User: The target is a DUF6894 domain-containing protein from Hyphomicrobiales: MPRYFFHARVDGDLIPDREGFELRDADQAWRAATAVAVDLVEGESAGVALSIVIVVDDGAGNIVLEMPVSEAIASLDCPPRSN

The starting minibinder is: REEEYERRRKAYRKRRRALKKRLAKAAKSENGKEERKETIRELINLAIEDFMDFVDYLEYLQEEAGSEEVSDEDFREFLSDLANDLVLFDLLNQ

In silico complex, binder last:
Amino acid sequence: MPRYFFHARVDGDLIPDREGFELRDADQAWRAATAVAVDLVEGESAGVALSIVIVVDDGAGNIVLEMPVSEAIASLDCPPRSN
Amino acid sequence: REEEYERRRKAYRKRRRALKKRLAKAAKSENGKEERKETIRELINLAIEDFMDFVDYLEYLQEEAGSEEVSDEDFREFLSDLANDLVLFDLLNQ
Repeated sequence: MPRYFFHARVDGDLIPDREGFELRDADQAWRAATAVAVDLVEGESAGVALSIVIVVDDGAGNIVLEMPVSEAIASLDCPPRSN
Repeated sequence: REEEYERRRKAYRKRRRALKKRLAKAAKSENGKEERKETIRELINLAIEDFMDFVDYLEYLQEEAGSEEVSDEDFREFLSDLANDLVLFDLLNQ
């Protein structure tokens, strides 16, 4: 299985993933990154966690995805019901 | 199998809660920057491990039940379970 590295960019600092995780494909990496975003916001002020960006690469120098936590959470919403 | 998976999920929730408390303490400390970064890394790794266990469990169920794949509905259900705390659950249901 391919190995994906899940880094986090926080306040201009990169928190590297030096271990990596074996996942079936990029869709699973996307789902894993979504799970990370949900977990980081859980039980915390949304403002603090929403400033984090999850950066995933494949270990060969290719960035597979960049997922700002705020965008991940927004993408989970159903279409707006009403305002 | 099911019992083992449920025990692992409880352990993840307990450890996640402890890490969240460490993160909050580090955020209040002037010398907590390294602790904050270390704690965030641990939280990220824990979330990925929890997700991988979920995938492993669903693959086991597929083999037993003849079901073929992890659906978007299964994944959404996992996320809802993960967001069982009030704050995140409210965000997901807007």

Where do they meet?

Advisor: The binder's second helix covers a hydrophobic patch around target Ile15, Phe21 and Val36. Its first helix reaches target Asp39 and Glu42, and its third lies along target Arg31 to Asp39. All structures and binding outcomes here are computed, not measured.

User: What does isoleucine 40 to tyrosine do, with phenylalanine 78 to tyrosine and leucine 79 to glutamine?

Advisor: Binder Ile40 touches target Val10 and Ile15, Phe78 grazes target Ala35, and Leu79 meets target Ala35, Val38 and Leu76. This step is predicted to be neutral. Tyr40 adds target Leu40 and Ile52, perhaps offsetting packing lost by Gln79. Only improvements carry forward, so these edits are dropped.

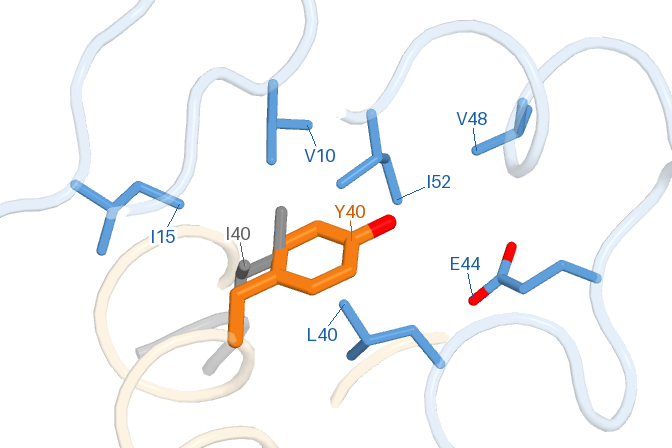
Isoleucine 40 to tyrosine, old side chain gray and new orange, with target Val10, Ile15, Leu40 and Ile52 in blue. Throughout, dashed lines are the polar contacts of just the one model drawn; the text counts only contacts that most of the models share.

User: And isoleucine 40 to valine, asparagine 45 to aspartate, alanine 47 to glutamine and isoleucine 48 to valine?

Advisor: The originals cover the hydrophobic patch. Predicted binding hardly changes. Val48 loses target Val36 and Asp45 nears the like-charged target Asp17, but Gln47 adds target Ala35, possibly compensating.

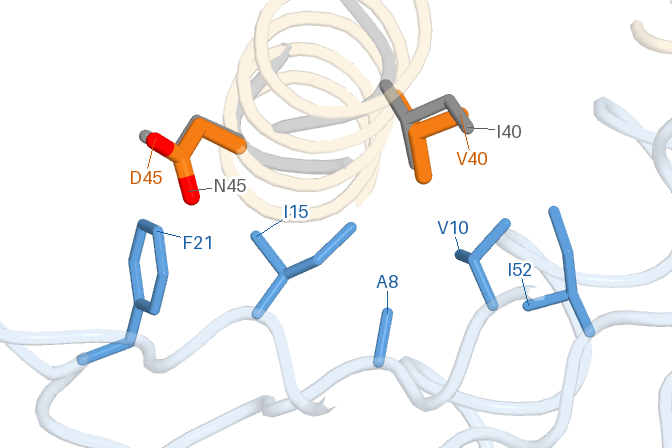
Isoleucine 40 to valine and asparagine 45 to aspartate, near target Ile15 and Phe21.

User: What about arginine 16 to lysine, lysine 20 to arginine, alanine 27 to lysine and leucine 88 to glutamate?

Advisor: Binder Arg16 and Lys20 pair with target Asp39 and Glu42 respectively; the others make little contact. The modelled interface improves, making this the best design so far. Lys16 and Arg20 both pair with target Asp39. Lys27 forms a salt bridge with target Glu42, hydrogen-bonds to the backbone of target Ala46 and Val48, and touches target Leu50. That new anchor may explain the gain, though no edit is isolated.

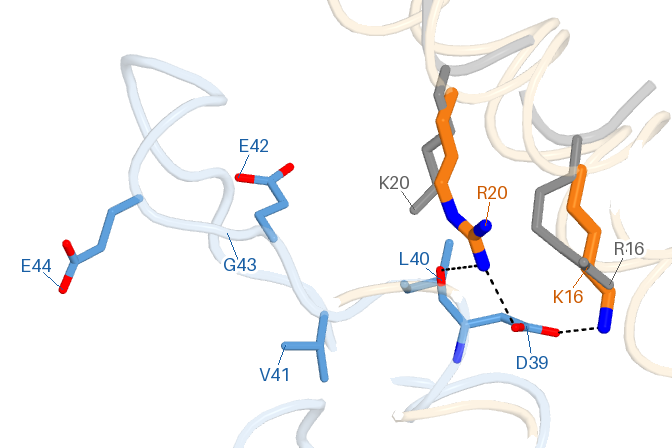
Lysine 20 to arginine and arginine 16 to lysine, near target Asp39 and Glu42.

User: Glutamate 59 to glutamine, phenylalanine 75 to leucine, leucine 82 to glutamate and leucine 86 to tyrosine?

Advisor: Binder Glu59 pairs with target Arg24, Phe75 rests against target Arg31 and Thr34, and both leucines touch target Val38. These edits are expected to hurt. The binder shifts, and Gln59 and Glu82 disengage. A carboxylate probably suits position 82 poorly, facing hydrophobic residues and target Asp39.

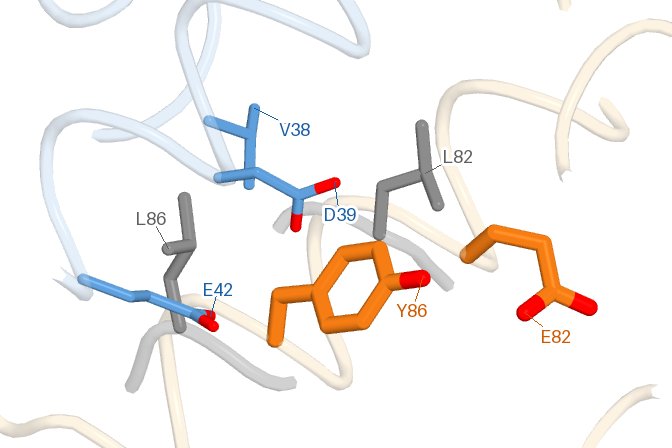
Leucine 82 to glutamate and leucine 86 to tyrosine, near target Val38, Asp39 and Glu42, with the old binder overlaid on the new pose.

User: How about lysine 27 to histidine, phenylalanine 51 to tyrosine and phenylalanine 75 to glutamate?

Advisor: Binder Lys27 holds target Glu42, and both phenylalanines touch target Arg31. This variant is predicted to bind worse. Glu75 pairs with target Arg24 and Arg31, but His27 loses lysine's salt bridge and backbone bonds, which may matter more.

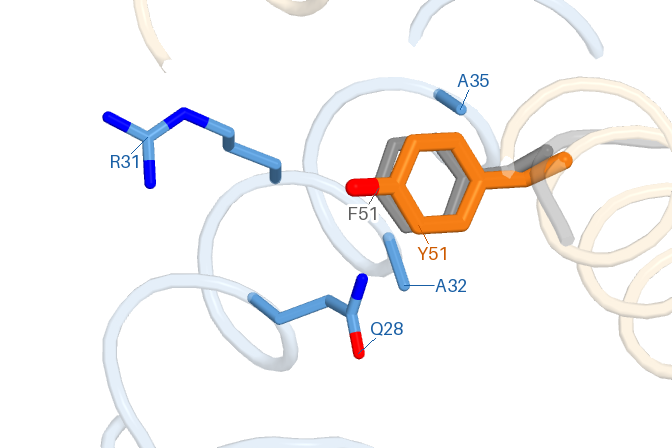
Phenylalanine 51 to tyrosine, beside target Gln28, Arg31 and Ala32.

User: Isoleucine 40 to proline, phenylalanine 75 to leucine, arginine 76 to glutamine and aspartate 90 to glutamate?

Advisor: Binder Ile40 and Phe75 provide packing, Arg76 is free, and Asp90 hydrogen-bonds to target Ser45. The step is predicted to be strongly deleterious. The binder cannot be placed reliably, plausibly because proline disrupts its second helix.

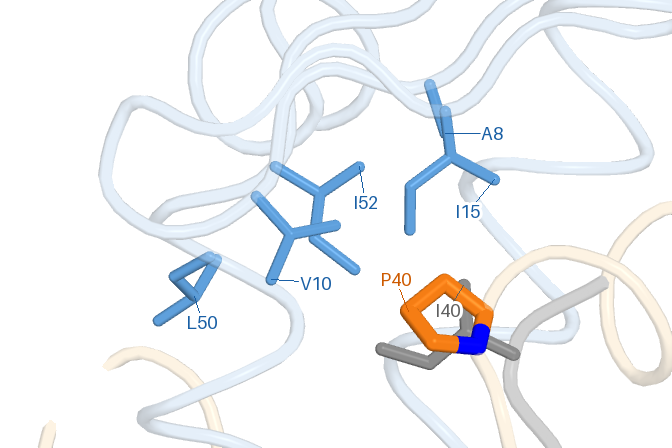
Isoleucine 40 to proline, near target Val10 and Ile15.

User: And arginine 17 to asparagine, arginine 36 to isoleucine and aspartate 90 to glutamate?

Advisor: Binder Arg17 is free, Arg36 touches target Leu50, and Asp90 bonds to target Ser45. These edits are expected to help, and they join the best design so far. Ile36 only grazes the target, while Glu90 hydrogen-bonds to the backbone of target Gly43, so its longer reach may contribute.

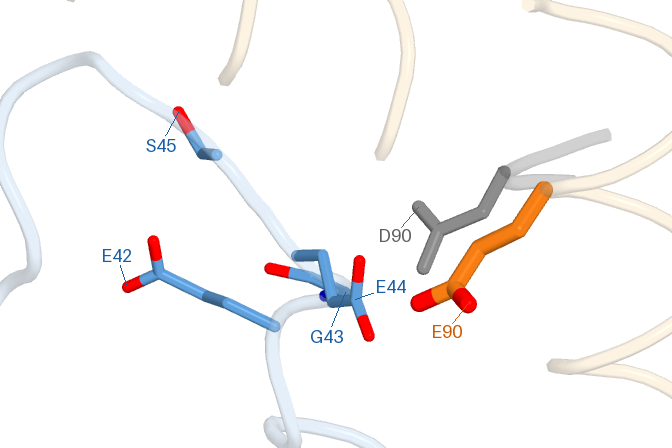
Aspartate 90 to glutamate, beside target Gly43 and Ser45.

User: Leucine 43 to tyrosine, alanine 47 to methionine, phenylalanine 51 to tyrosine and methionine 52 to glutamate?

Advisor: Their contacts include target Leu40, Val36, Ala32 and Leu23, respectively. The modelled interface deteriorates. Both tyrosines gain hydrogen bonds, but Glu52 loses target Leu23 and puts a probably costly charge against target Phe21.

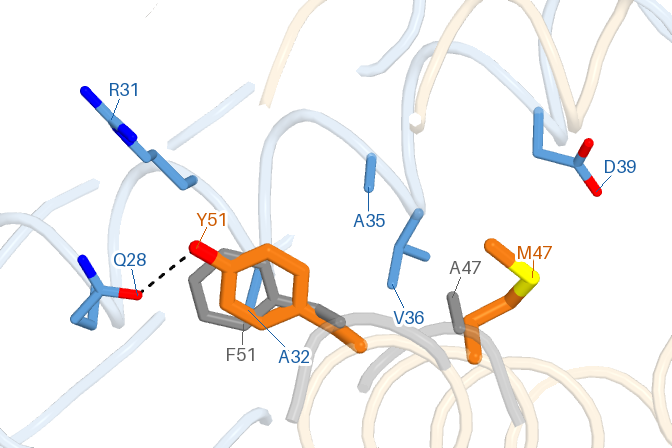
Phenylalanine 51 to tyrosine and alanine 47 to methionine, near target Gln28, Ala32 and Val36.

User: What of isoleucine 40 to methionine, isoleucine 44 to asparagine, aspartate 72 to asparagine and leucine 79 to isoleucine?

Advisor: The isoleucines cover the hydrophobic patch, Asp72 pairs with target Arg31, and Leu79 touches target Thr34 and Ala35. The step is predicted to diminish binding. Polar Asn44 loses target Leu40, and Asn72 trades a salt bridge for a hydrogen bond; either could be responsible.

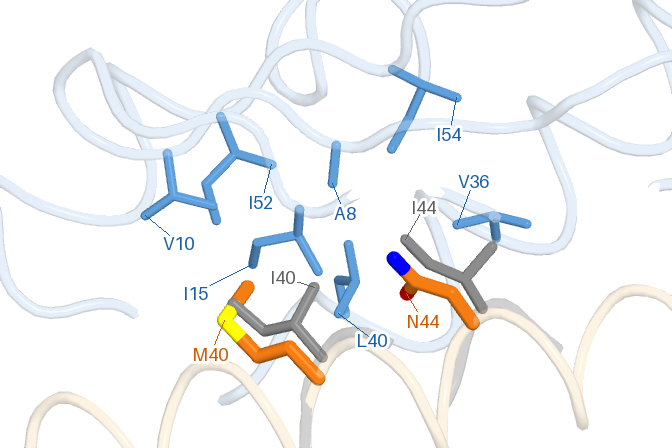
Isoleucine 40 to methionine and isoleucine 44 to asparagine, near target Ile15, Val36 and Leu40.

User: Asparagine 45 to leucine, serine 80 to threonine and leucine 86 to tryptophan?

Advisor: Binder Asn45 touches target Phe21, Ser80 brushes target Ser82, and Leu86 meets target Val41. Predicted binding is worse. Trp86 spreads over target Val41 to Gly43, perhaps displacing binder Glu90, which loses its packing there.

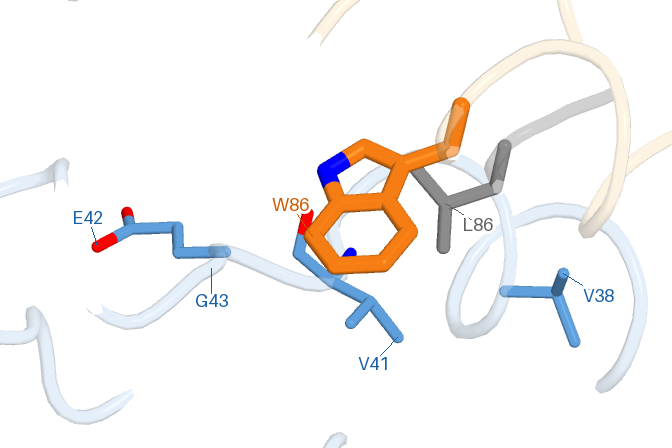
Leucine 86 to tryptophan, beside target Val41, Glu42 and Gly43.

User: And isoleucine 48 to valine, valine 55 to leucine, valine 70 to alanine and serine 80 to glycine?

Advisor: Binder Ile48 touches target Phe6, Phe21 and Val36, Val70's backbone bonds to target Arg31, and the others are peripheral. The predicted effect is neutral. Val48 loses target Val36 and Ala70 disengages, possibly balanced by Leu55 meeting target Gln28.

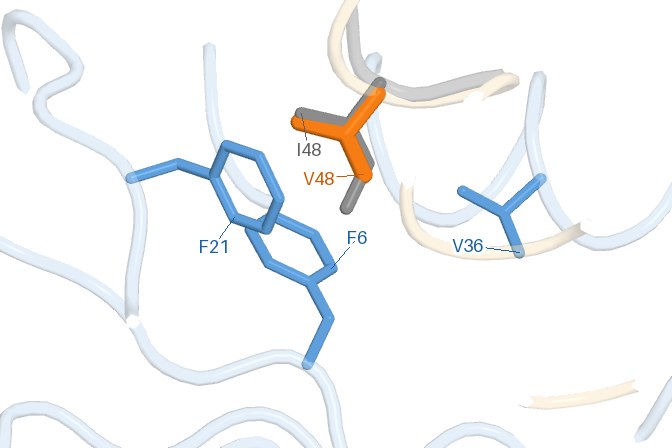
Isoleucine 48 to valine, among target Phe6, Phe21 and Val36.

User: Phenylalanine 51 to leucine, glutamate 59 to aspartate and glutamate 90 to valine?

Advisor: These engage target Arg31, Arg24 and Gly43, respectively. The edits are predicted to be deleterious. Leu51 and Asp59 keep their partners, so the bond lost at Val90 is a plausible cause, though leucine also offers less surface.

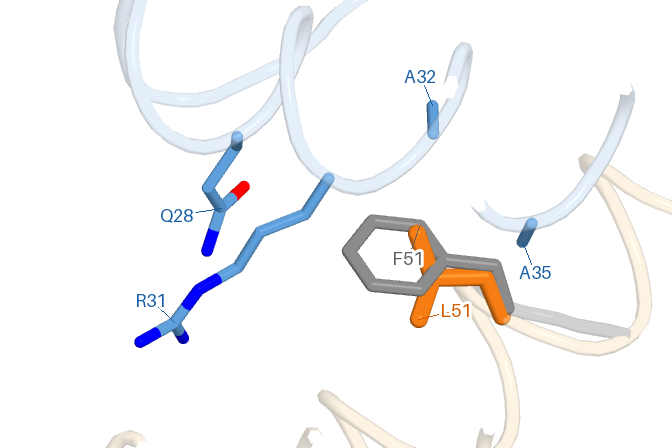
Phenylalanine 51 to leucine, beside target Arg31 and Ala32.

User: What about arginine 41 to lysine, leucine 43 to phenylalanine, phenylalanine 75 to tyrosine and phenylalanine 78 to glutamine?

Advisor: Binder Arg41 hydrogen-bonds to the backbone of target Phe6 and Pro16; the others face the target helix spanning Arg31 to Leu40. The modelled interface deteriorates sharply. The binder shifts, Tyr75 disengages, and Lys41 loses the backbone bonds, perhaps for lack of arginine's forked tip.

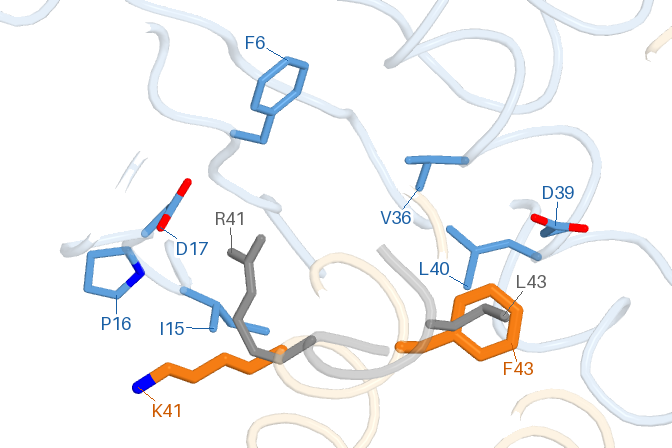
Arginine 41 to lysine and leucine 43 to phenylalanine, near target Phe6, Pro16 and Leu40.

User: Leucine 43 to serine, isoleucine 44 to tyrosine, glutamate 69 to tryptophan and glutamate 90 to threonine?

Advisor: Binder Leu43 and Ile44 touch target Leu40, Glu69 skims target Arg24, and Glu90 holds target Gly43. This is expected to hurt greatly. Tyr44 reaches target Phe6 to Ala8, but the binder moves and its Lys27 anchor goes. The ring may be too bulky here.

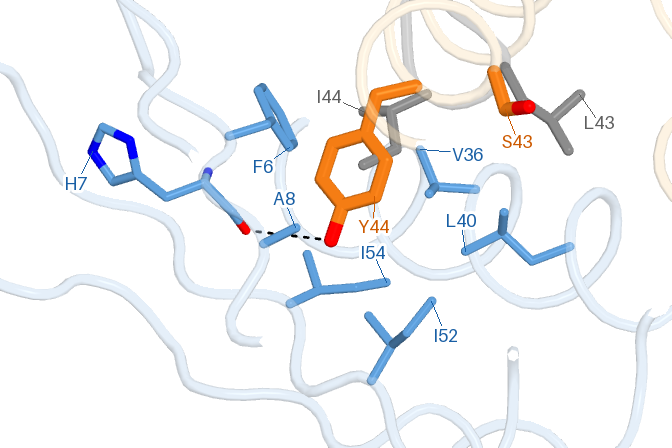
Isoleucine 44 to tyrosine and leucine 43 to serine, near target Phe6, Val36 and Leu40.

User: And isoleucine 44 to lysine, asparagine 45 to phenylalanine and aspartate 72 to threonine?

Advisor: Their partners include target Leu40, Phe21 and Arg31, respectively. The design is predicted to bind worse. Lys44 bonds to target Phe6's backbone while binder Arg41 loses that bond, and Thr72 gives up the salt bridge. Charge in the hydrophobic patch probably adds a penalty.

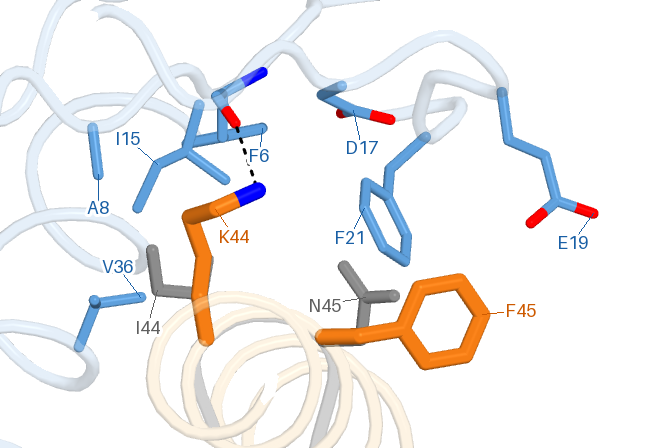
Isoleucine 44 to lysine and asparagine 45 to phenylalanine, near target Phe6, Phe21 and Val36.

User: Isoleucine 40 to methionine, phenylalanine 51 to leucine and phenylalanine 75 to tyrosine?

Advisor: Binder Ile40 touches target Val10 and Ile15, and both rings meet target Arg31. The step is predicted to diminish binding greatly. Met40 loses target Val10, Leu51 loses target Arg31, and the binder's Lys27 anchor goes. The contacts don't fully explain so large a drop.

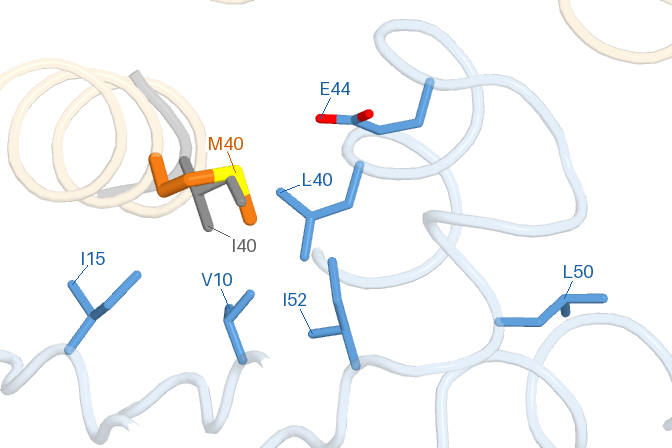
Isoleucine 40 to methionine, among target Val10, Ile15, Leu40 and Ile52.

User: How about lysine 16 to tyrosine, phenylalanine 51 to asparagine and serine 71 to tyrosine?

Advisor: Binder Lys16 pairs with target Asp39, and Phe51 covers target Ala32 and Arg31, which binder Ser71 grazes. Predicted binding is far worse. No dependable arrangement emerges, possibly because a salt bridge and aromatic packing go together.

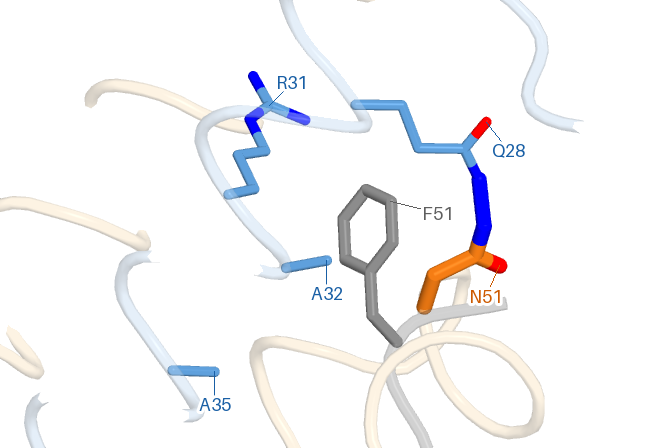
Phenylalanine 51 to asparagine, near target Arg31 and Ala32.

User: Lysine 27 to glutamate, asparagine 45 to proline, leucine 86 to histidine and glutamate 90 to phenylalanine?

Advisor: These contact target Glu42, Phe21, Val41 and Gly43, respectively. The edits are expected to hurt. The binder shifts, Glu27 bonds to target Ser45, and His86 and Phe90 disengage. Repulsion from target Glu42 and helix strain from proline are plausible causes.

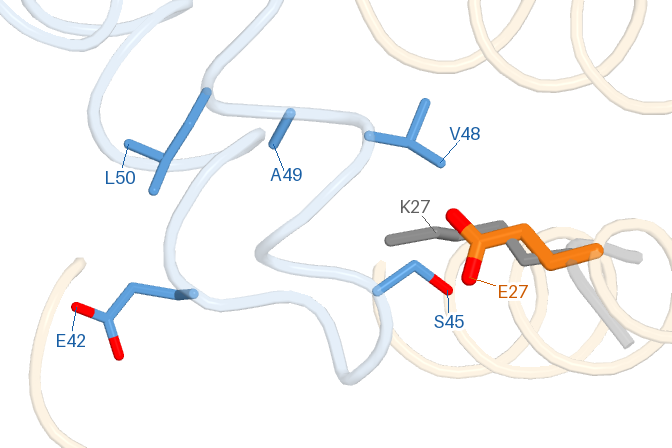
Lysine 27 to glutamate, near target Glu42, Ser45 and Val48.

User: And arginine 20 to glutamine, arginine 41 to leucine and leucine 82 to glutamine?

Advisor: Binder Arg20 pairs with target Asp39, Arg41 grips the target backbone, and Leu82 touches target Ala35, Val38 and Asp39. The modelled interface deteriorates severely. Both glutamines find backbone hydrogen bonds as the binder moves, but Leu41 keeps only target Ile15. The new bonds apparently cannot replace the lost anchors and packing.

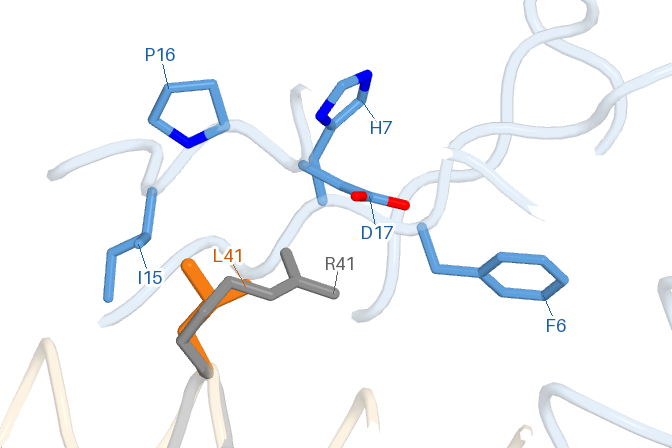
Arginine 41 to leucine, near target Phe6, Ile15 and Pro16.

User: Which design is best overall?

Advisor: The one combining arginine 16 to lysine, arginine 17 to asparagine, lysine 20 to arginine, alanine 27 to lysine, arginine 36 to isoleucine, leucine 88 to glutamate and aspartate 90 to glutamate. It has a confidently modelled interface and is predicted to bind far better than the start.

Its sequence is: REEEYERRRKAYRKRKNALRKRLAKAKKSENGKEEIKETIRELINLAIEDFMDFVDYLEYLQEEAGSEEVSDEDFREFLSDLANDLVEFELLNQ

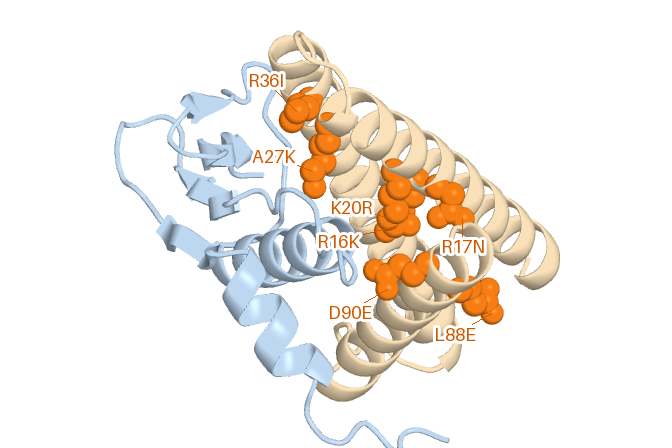
The final complex, target pale blue and binder pale orange, with side chains that differ from the start as orange spheres.

User: What does this target want from a binder?

Advisor: The edits come in groups, so individual roles are inferred. The predictions favor a hydrophobic centre of binder Ile40, Leu43, Ile44, Ile48, Met52 and Leu82, with Phe51 and Phe75 against target Arg31. Valine appears tolerated at 40 and 48.

Around that centre, they favor positive side chains at binder positions 16, 20 and 27 facing target Asp39 and Glu42, and carboxylates at 59 and 72 facing target Arg24 and Arg31. Binder Arg41 and Glu90 supply hydrogen bonds to the target backbone. The predictions disfavor proline in the second helix, polar or charged residues at 44, 52 and 82, and replacing Lys27, Arg41, Phe51 or Phe75, even with similar side chains.